The target was a DUF4240 domain-containing protein from Paenibacillus.

Target sequence: MNQNKFWFFIERELPEITEDLKHSLNLPDYYSDYEDTWEWCESVARDQNGTDCYFDIAREHNWKHGKYECPVIFILKNFPSNIEELGNRIMQKLKVSVYYGHVTYEDFSKYTYNIINSWSYK

Starting minibinder sequence: GKSKAEQIEEALRAFRSAMMRASREAIVIIKAGGNSKKDKQQLKDIFEEMARVEKEFVERVIKILNQ

Backbone model:
């Protein structure tokens, strides 16, 4: 669908990345989990009425090529900072190019990433 | 080329991946509250997309079996 998200490619373990982002963006506490070929770090819900910042950061492990060839996908909800500031802070902290946008599907096995914003790391 | 079994396995992996992506998006909305009219509409859109993905997967498997 059209939920906007950040994504980037990085040769680091997901929990380490998430810890860096937690400190840089002042994200809530989280836990790590995995299922099938997916791993993720997910914030602990603090307010069941939906007013707290929530995030999910996930990466699929490509069974042929390994996990580093799949993007880390970072979704934020109810976060107060604007997208331009967030993208810049992610790019500077992780030292990788960062993209923001959404995915459109030709069918379930073919998707196009539609970039709304990007931040290039030199 | 690829055998029917290999084609079905690849389609199944792609289907699982698409469903997981949609699930992660839905879970974020639900756990962040999911109570606003906008949130409810986003959840509806996501679940409708999941239904479409399932239909497309079934159609692809049938196409492979009919080769």
């Amino acid at each position: 669908m059209n939920q906007n998200k950040f994504w980037f490619f990085i040769e680091r373990e997901l929990p380490e990345i998430t810890e860096d982002l937690k400190h840089s963006l002042n994200l809530p506490d989280y836990y790590s989990d995995y299922e099938d070929t997916w791993e993720w770090c997910e914030s602990v819900a603090r307010d069941q009425n939906g007013t707290d910042c929530y995030f999910d950061i996930a990466r699929e492990h490509n069974w042929k090529h390994g996990k580093y060839e799949c993007p880390v996908i970072f979704i934020l909800k109810n976060f107060p900072s604007n997208i331009e500031e967030l993208g810049n802070r992610i790019m500077q902290k992780l030292k990788v190019s960062v993209y923001y946008g959404h995915v459109t599907y030709e069918d379930f096995s073919k998707y196009t990433y539609n970039i709304i914003n990007s931040w290039s790391y030199k | 080329g690829k055998s029917k079994a290999e084609q079905i396995e690849e389609a199944l992996r792609a289907f699982r991946s698409a469903m997981m992506r949609a699930s992660r998006e839905a879970i974020v909305i639900i756990k962040a509250g999911g109570n606003s009219k906008k949130d409810k509409q986003q959840l509806k859109d996501i679940f409708e997309e999941m239904a479409r993905v399932e239909k497309e997967f079934v159609e692809r498997v049938i196409k492979i079996l009919n080769q």

All structures and effects on binding were predicted by computer rather than measured.

Step 1 made three substitutions in the binder: R21->M and A32->G in helix 1, and E49->L in helix 2. R21 had lain against target W38 and Y111 and formed a salt bridge with E60, A32 had touched target K77, and E49 had met target Y105 and hydrogen-bonded to the M1 backbone. With these substitutions, predicted binding came out stronger than for the starting design, and the variant became the baseline. M21 rested on target W38 and V103, the G32 backbone hydrogen-bonded to target N78, and L49 stayed on target Y105. Leucine may suit that aromatic ring better than a charged glutamate does, but this step did not separate the three effects.

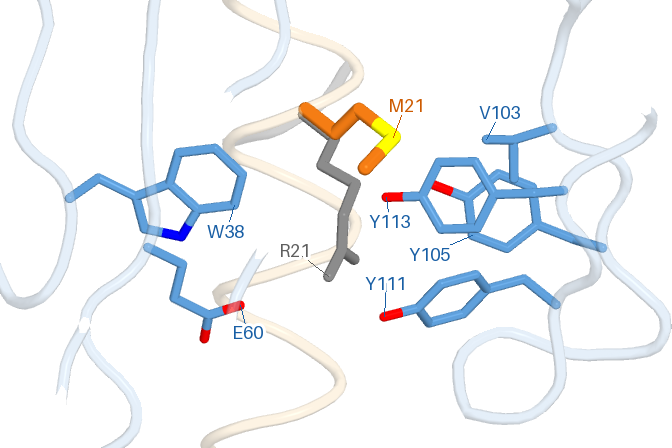
R21->M, with the old side chain in gray, the new one in orange and target residues including W38, E60, V103 and Y111 in blue. Throughout, dashed lines are the polar contacts of just the one model drawn; some don't hold up in repeat predictions, and the text doesn't count them.

Step 2 combined R13->K, M20->L and I29->V in helix 1. On the target, the old residues had touched W63, the pair E35 and W38, and Q3, respectively. Modelled binding deteriorated versus the baseline, and the set was dropped. K13 and L20 kept the same partners, while V29 only grazed target Q3 and K77, and binder A18 and M21 lost contact with target Y105 and V103. Looser packing from shorter side chains could account for the decline, though no single substitution could be blamed.

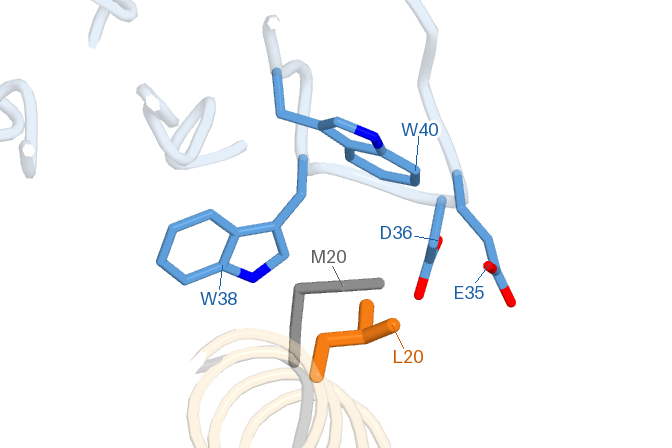
M20->L beside target E35, D36, W38 and W40.

Step 3 tried R16->H in helix 1, where the arginine had formed a salt bridge with target D36. Compared with the baseline, it was predicted to preserve affinity, and it was not kept. The histidine leaned on target D36 and W38 without the salt bridge, so either that charge pair mattered little or the added ring contact made up for it.

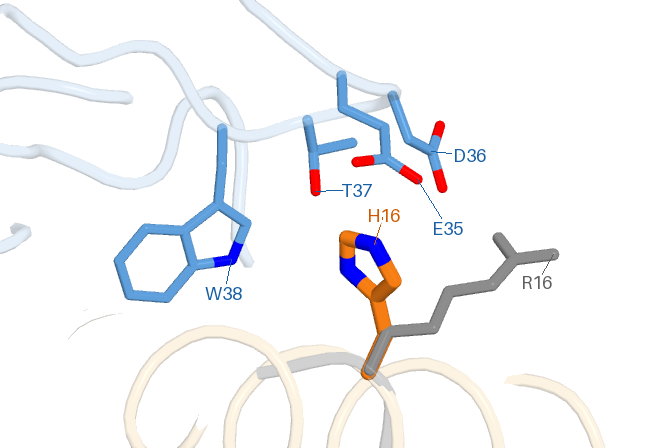
R16->H with target E35, D36, T37 and W38.

Step 4 was A14->L, at a helix 1 alanine that sat against target F108 and S109. The modelled complex bound about as tightly as the baseline, which stayed in place. Leucine touched the same two residues, suggesting that there was room for a larger side chain but little to gain from one.

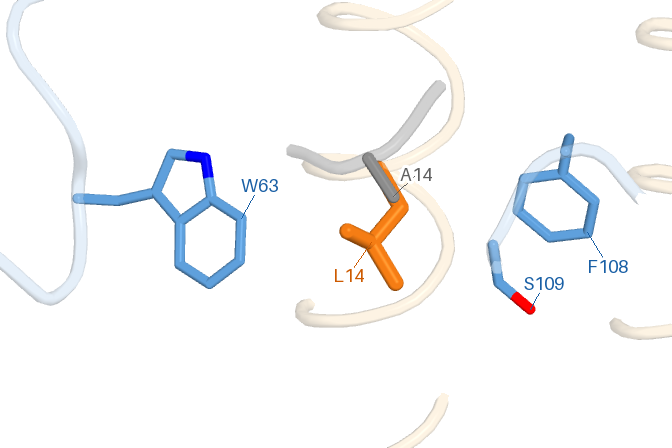
A14->L near target W63, F108 and S109.

Step 5, M21->R, returned the starting residue to a position where methionine had contacted target W38 and V103. With arginine, predicted binding came out stronger than for the baseline, and the substitution was carried forward. R21 kept both contacts, reached target Y111, formed a salt bridge with E60 and hydrogen-bonded to Y105 and Y111. Arginine probably suits this site because it can lie along aromatic rings, as methionine does, while its charged tip also engages the carboxylate and the tyrosines.

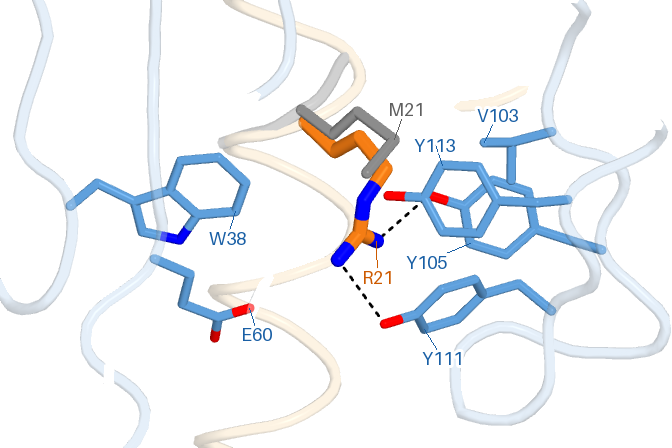
M21->R among target W38, E60, V103, Y105 and Y111.

Step 6 introduced V53->F in helix 2, where valine had touched only target F108. Computed binding improved over the baseline, and F53 was retained. The new ring contacted both Y105 and F108 of the target, and binder A18 switched its contact from Y105 to F108. The larger side chain likely filled space between the two aromatic residues and buried more nonpolar surface.

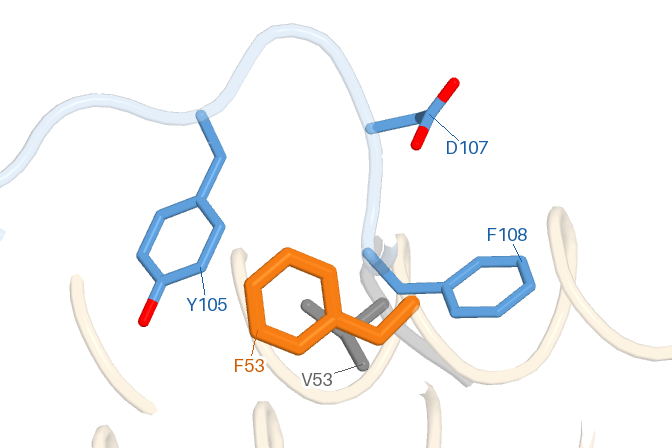
V53->F with target Y105, D107 and F108.

Step 7 tested G32->A, a reversion in helix 1 at the glycine whose backbone hydrogen-bonded to target N78. It was predicted to leave affinity about level with the baseline, so glycine stayed. Alanine kept the hydrogen bond and added contacts with target Y54 and K77, to no evident benefit. Together with step 5, this pointed to E49->L as the likely source of the gain in step 1, although that substitution was never tested alone.

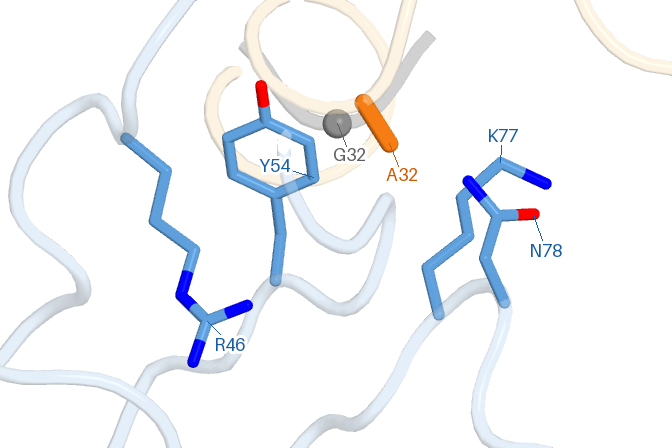
G32->A beside target R46, Y54, K77 and N78.

Step 8 brought together R21->F and V28->R in helix 1 and R60->W in helix 2. R21 had held its network with target W38, E60, Y105 and Y111, and V28 had nestled against target Y54, D56 and I75. Binder R60 had formed a salt bridge with target D107, touched F108 and hydrogen-bonded to S109. The complex was predicted to bind far less tightly than the baseline, and the variant was discarded. F21 and W60 still lay against the target but made none of the arginines' polar bonds. R28 gained a salt bridge with target D56, while the one between binder D39 and target K77 disappeared. The lost polar bonds plausibly outweighed the new one, and crowding at position 28 may have added to the cost.

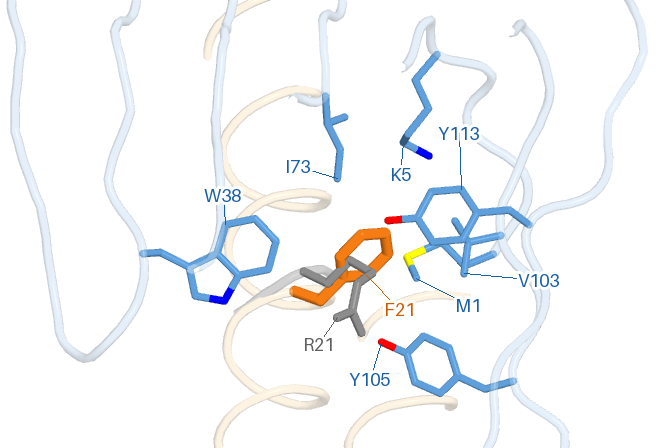
R21->F among target residues including W38, V103 and Y105.

Step 9 made R52->K in helix 2, where arginine had hydrogen-bonded to the backbone of target Y105. With lysine, computed binding came out about equal to the baseline, and R52 remained. K52 bonded to the backbone of neighbouring target E106 instead, so either long, basic side chain seemed able to reach this strand.

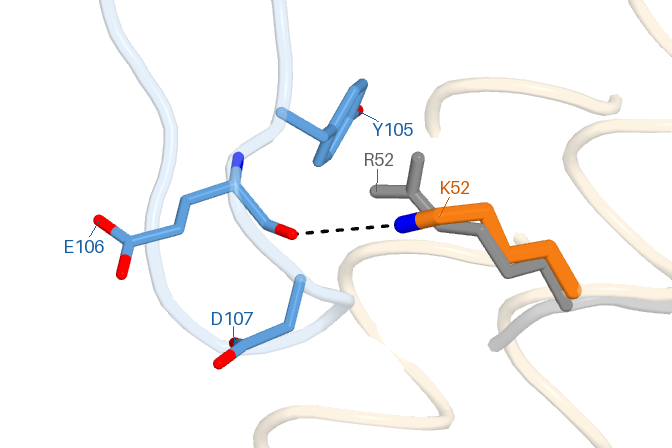
R52->K alongside target Y105, E106 and D107.

Step 10 applied R13->Y, A18->L and V28->A to helix 1. R13 had rested on target W63, A18 on target F108, and V28 on target Y54, D56 and I75. Predicted binding deteriorated sharply versus the baseline, and none of the three was kept. Y13 added hydrogen bonds to target E60 and the H61 backbone, and L18 extended to target M1 and Y105. However, A28 no longer reached target D56, and binder R21 lost its hold on target Y111. The bulkier residues may have disturbed the R21 site, or alanine may have underfilled the space at position 28. Either way, additional contacts did not guarantee a better prediction.

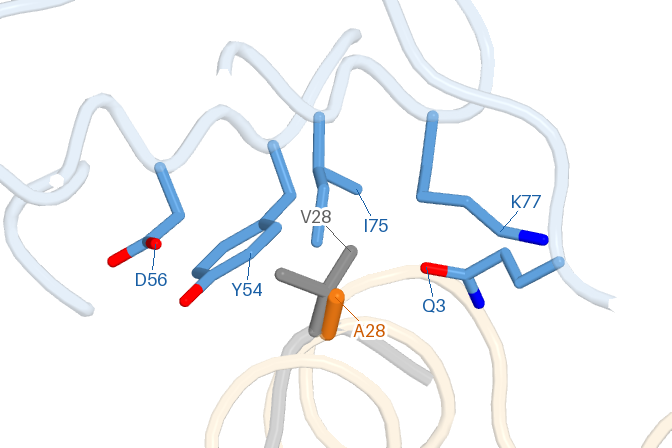
V28->A with target Q3, Y54, D56, I75 and K77.

Step 11 was F57->V, at a helix 2 phenylalanine that lay against target F108. Compared with the baseline, it was expected to preserve affinity, and it was not adopted. Valine still reached F108, which suggested that this contact did not depend on a pairing of aromatic rings.

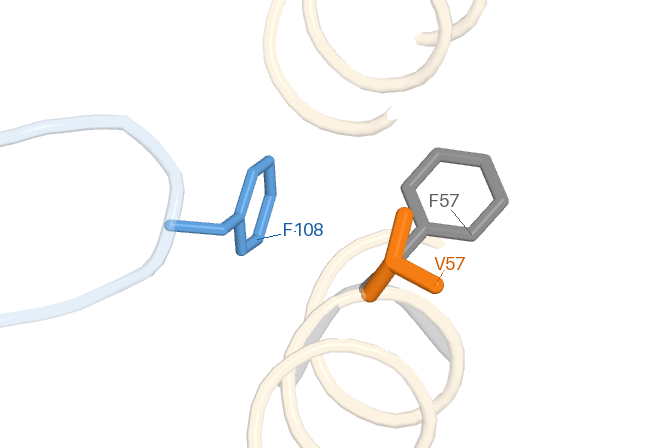
F57->V next to target F108.

Step 12 replaced the same phenylalanine, again beside target F108, through F57->I. The modelled complex bound about as tightly as the baseline, so F57 stayed. Isoleucine also maintained the contact, consistent with a position that accepts hydrophobic side chains of several shapes.

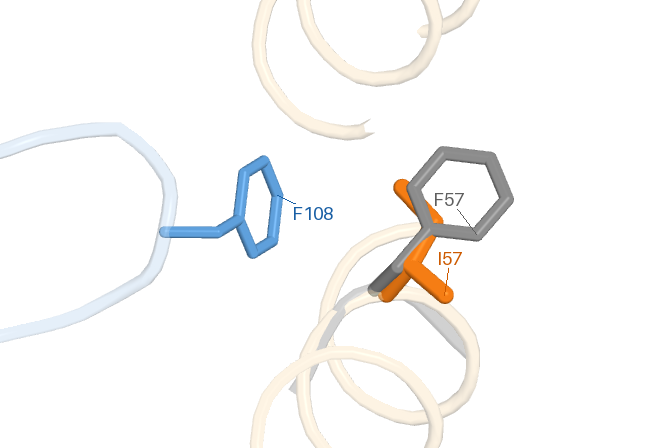
F57->I next to target F108.

Step 13 combined R21->Q in helix 1 with F47->Y and F57->L in helix 2. R21 had linked target W38, E60, Y105 and Y111, F47 had made no lasting contact with the target, and F57 had touched target F108. With these substitutions, predicted binding came out weaker than for the baseline, which was left unchanged. Q21 kept the contact with target W38 and the hydrogen bond to Y105 but lost E60 and Y111. Y47 found no steady partner, and L57 stayed on target F108. The shorter, uncharged glutamine was the likeliest cause, though an effect of the other two could not be excluded.

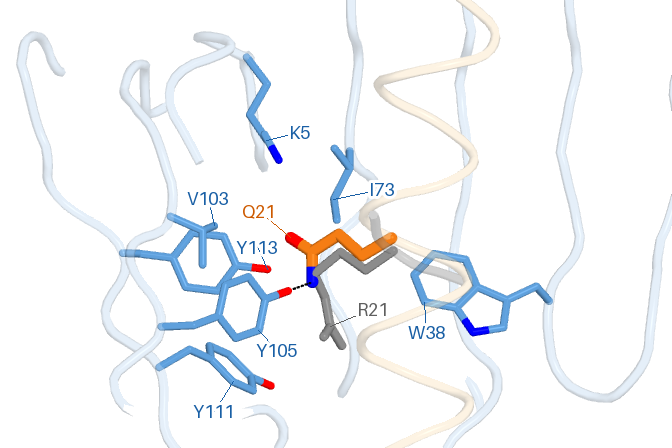
R21->Q among target residues including W38, Y105 and Y111.

Step 14 made R13->K and S17->R in helix 1 and R60->M in helix 2. R13 had touched target W63, S17 had hydrogen-bonded to target E60, and binder R60 had engaged target D107, F108 and S109. Computed binding fell far below the baseline, and the set was rejected. K13 had no stable contact, and M60 retained only target F108. R17 formed a salt bridge with target E60, while binder R21 came away from target W38. A second arginine at E60 may have competed with R21, and the lost polar bonds at binder position 60 probably contributed too.

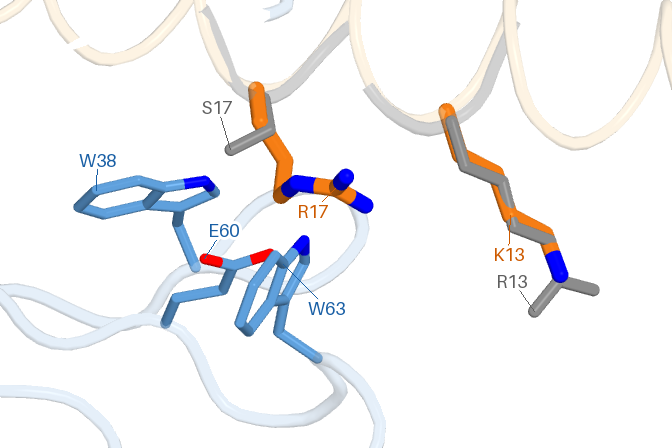
S17->R and R13->K with target W38, E60 and W63.

Step 15 tried I27->V in helix 1, where isoleucine had only brushed target E42 and Y54. It was predicted to preserve the baseline's affinity and was not carried forward. Valine made equally faint contact, so the missing methyl group apparently mattered little at this edge of the interface.

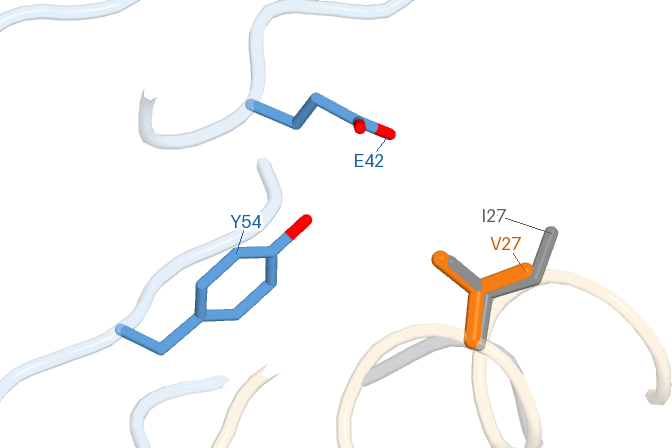
I27->V near target E42 and Y54.

Step 16 introduced E25->T in helix 1. The glutamate had lain against target Q3 and K5, forming a salt bridge with the latter. The complex was computed to bind about as tightly as the baseline, and E25 was left in place. Threonine kept the Q3 contact and hydrogen-bonded to K5, suggesting that a neutral polar partner was enough for this lysine.

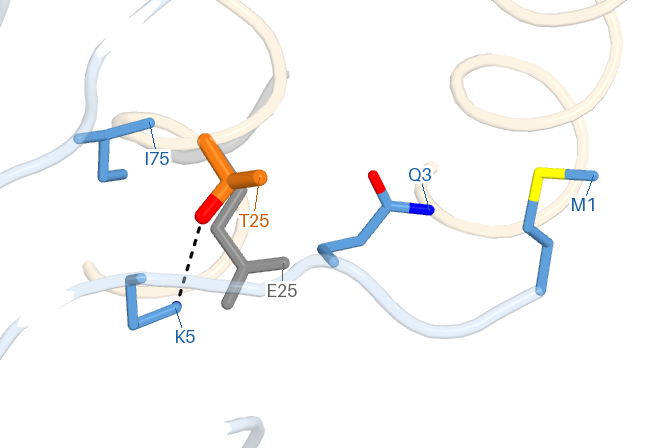
E25->T with target M1, Q3, K5 and I75.

Step 17 replaced three helix 1 arginines through R16->Y, R21->I and R24->H. R16 had paired with target D36, and R21 with target E60 amid W38, Y105 and Y111. R24 had rested on target W40 while forming salt bridges with E42 and D56. With these substitutions, modelled binding came out weaker than for the baseline, and they were dropped. Y16 touched target D36 and W38 and hydrogen-bonded to the E35 backbone, I21 met target W38 and I73, and H24 stayed on target W40 with a hydrogen bond to D56. All the salt bridges of the three arginines were gone, a probable cost on so acidic a surface. Since position 16 had tolerated losing its bridge in step 3, positions 21 and 24 were the stronger suspects.

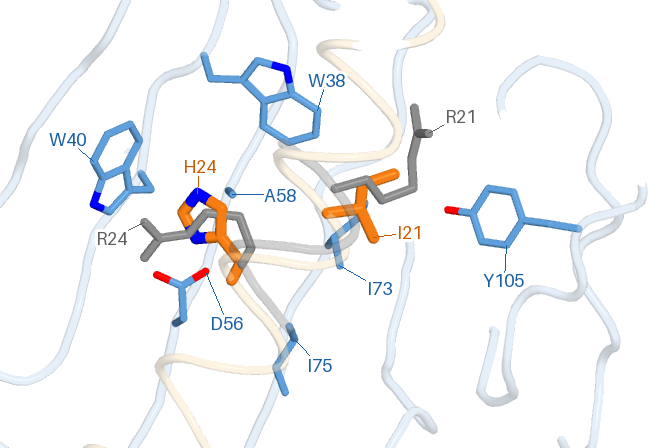
R21->I and R24->H among target residues including W38, W40, D56 and I73.

The best design overall was the baseline set in step 6. It differed from the start by A32->G, E49->L and V53->F, and was predicted to bind far better, with a confidently modelled interface.

Final sequence: GKSKAEQIEEALRAFRSAMMRASREAIVIIKGGGNSKKDKQQLKDIFELMARFEKEFVERVIKILNQ

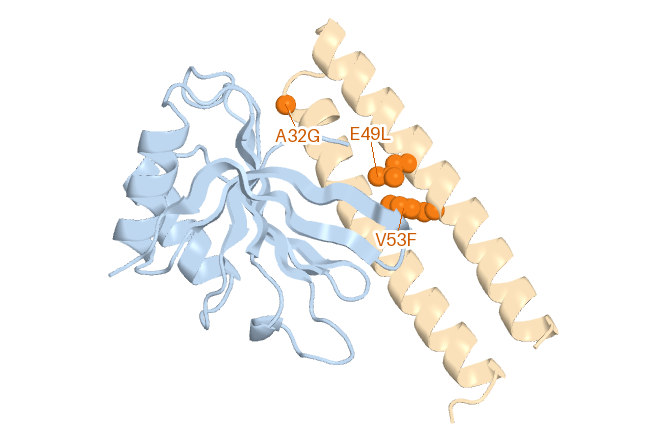
The whole final complex, with the target in pale blue, the binder in pale orange and the side chains that differ from the start as orange spheres.

The predictions favored a binder whose helix 1 presented basic side chains to the target's mix of acidic and aromatic residues. The clearest case was arginine at position 21, joining target E60, W38, Y105 and Y111. It outperformed methionine directly, and combinations containing phenylalanine, glutamine or isoleucine there all fared worse. The best design also kept R24 against target W40, E42 and D56, a small polar S17 beside target E60, and a medium-sized V28 on target Y54 and I75, though these were only varied alongside other positions.

On helix 2, the predictions favored hydrophobic cover for target Y105 and F108, with phenylalanine at position 53 and probably leucine at 49, flanked by binder R60 bonding to target D107 and S109. Binder positions 14, 16, 25, 27, 32, 52 and 57 tolerated the single substitutions tried. The changes to avoid, judging from combined substitutions, were trading the salt-bridging arginines at 21, 24 and 60 for neutral residues, placing bulky side chains at 17 or 18 near R21, and making position 28 much larger or smaller.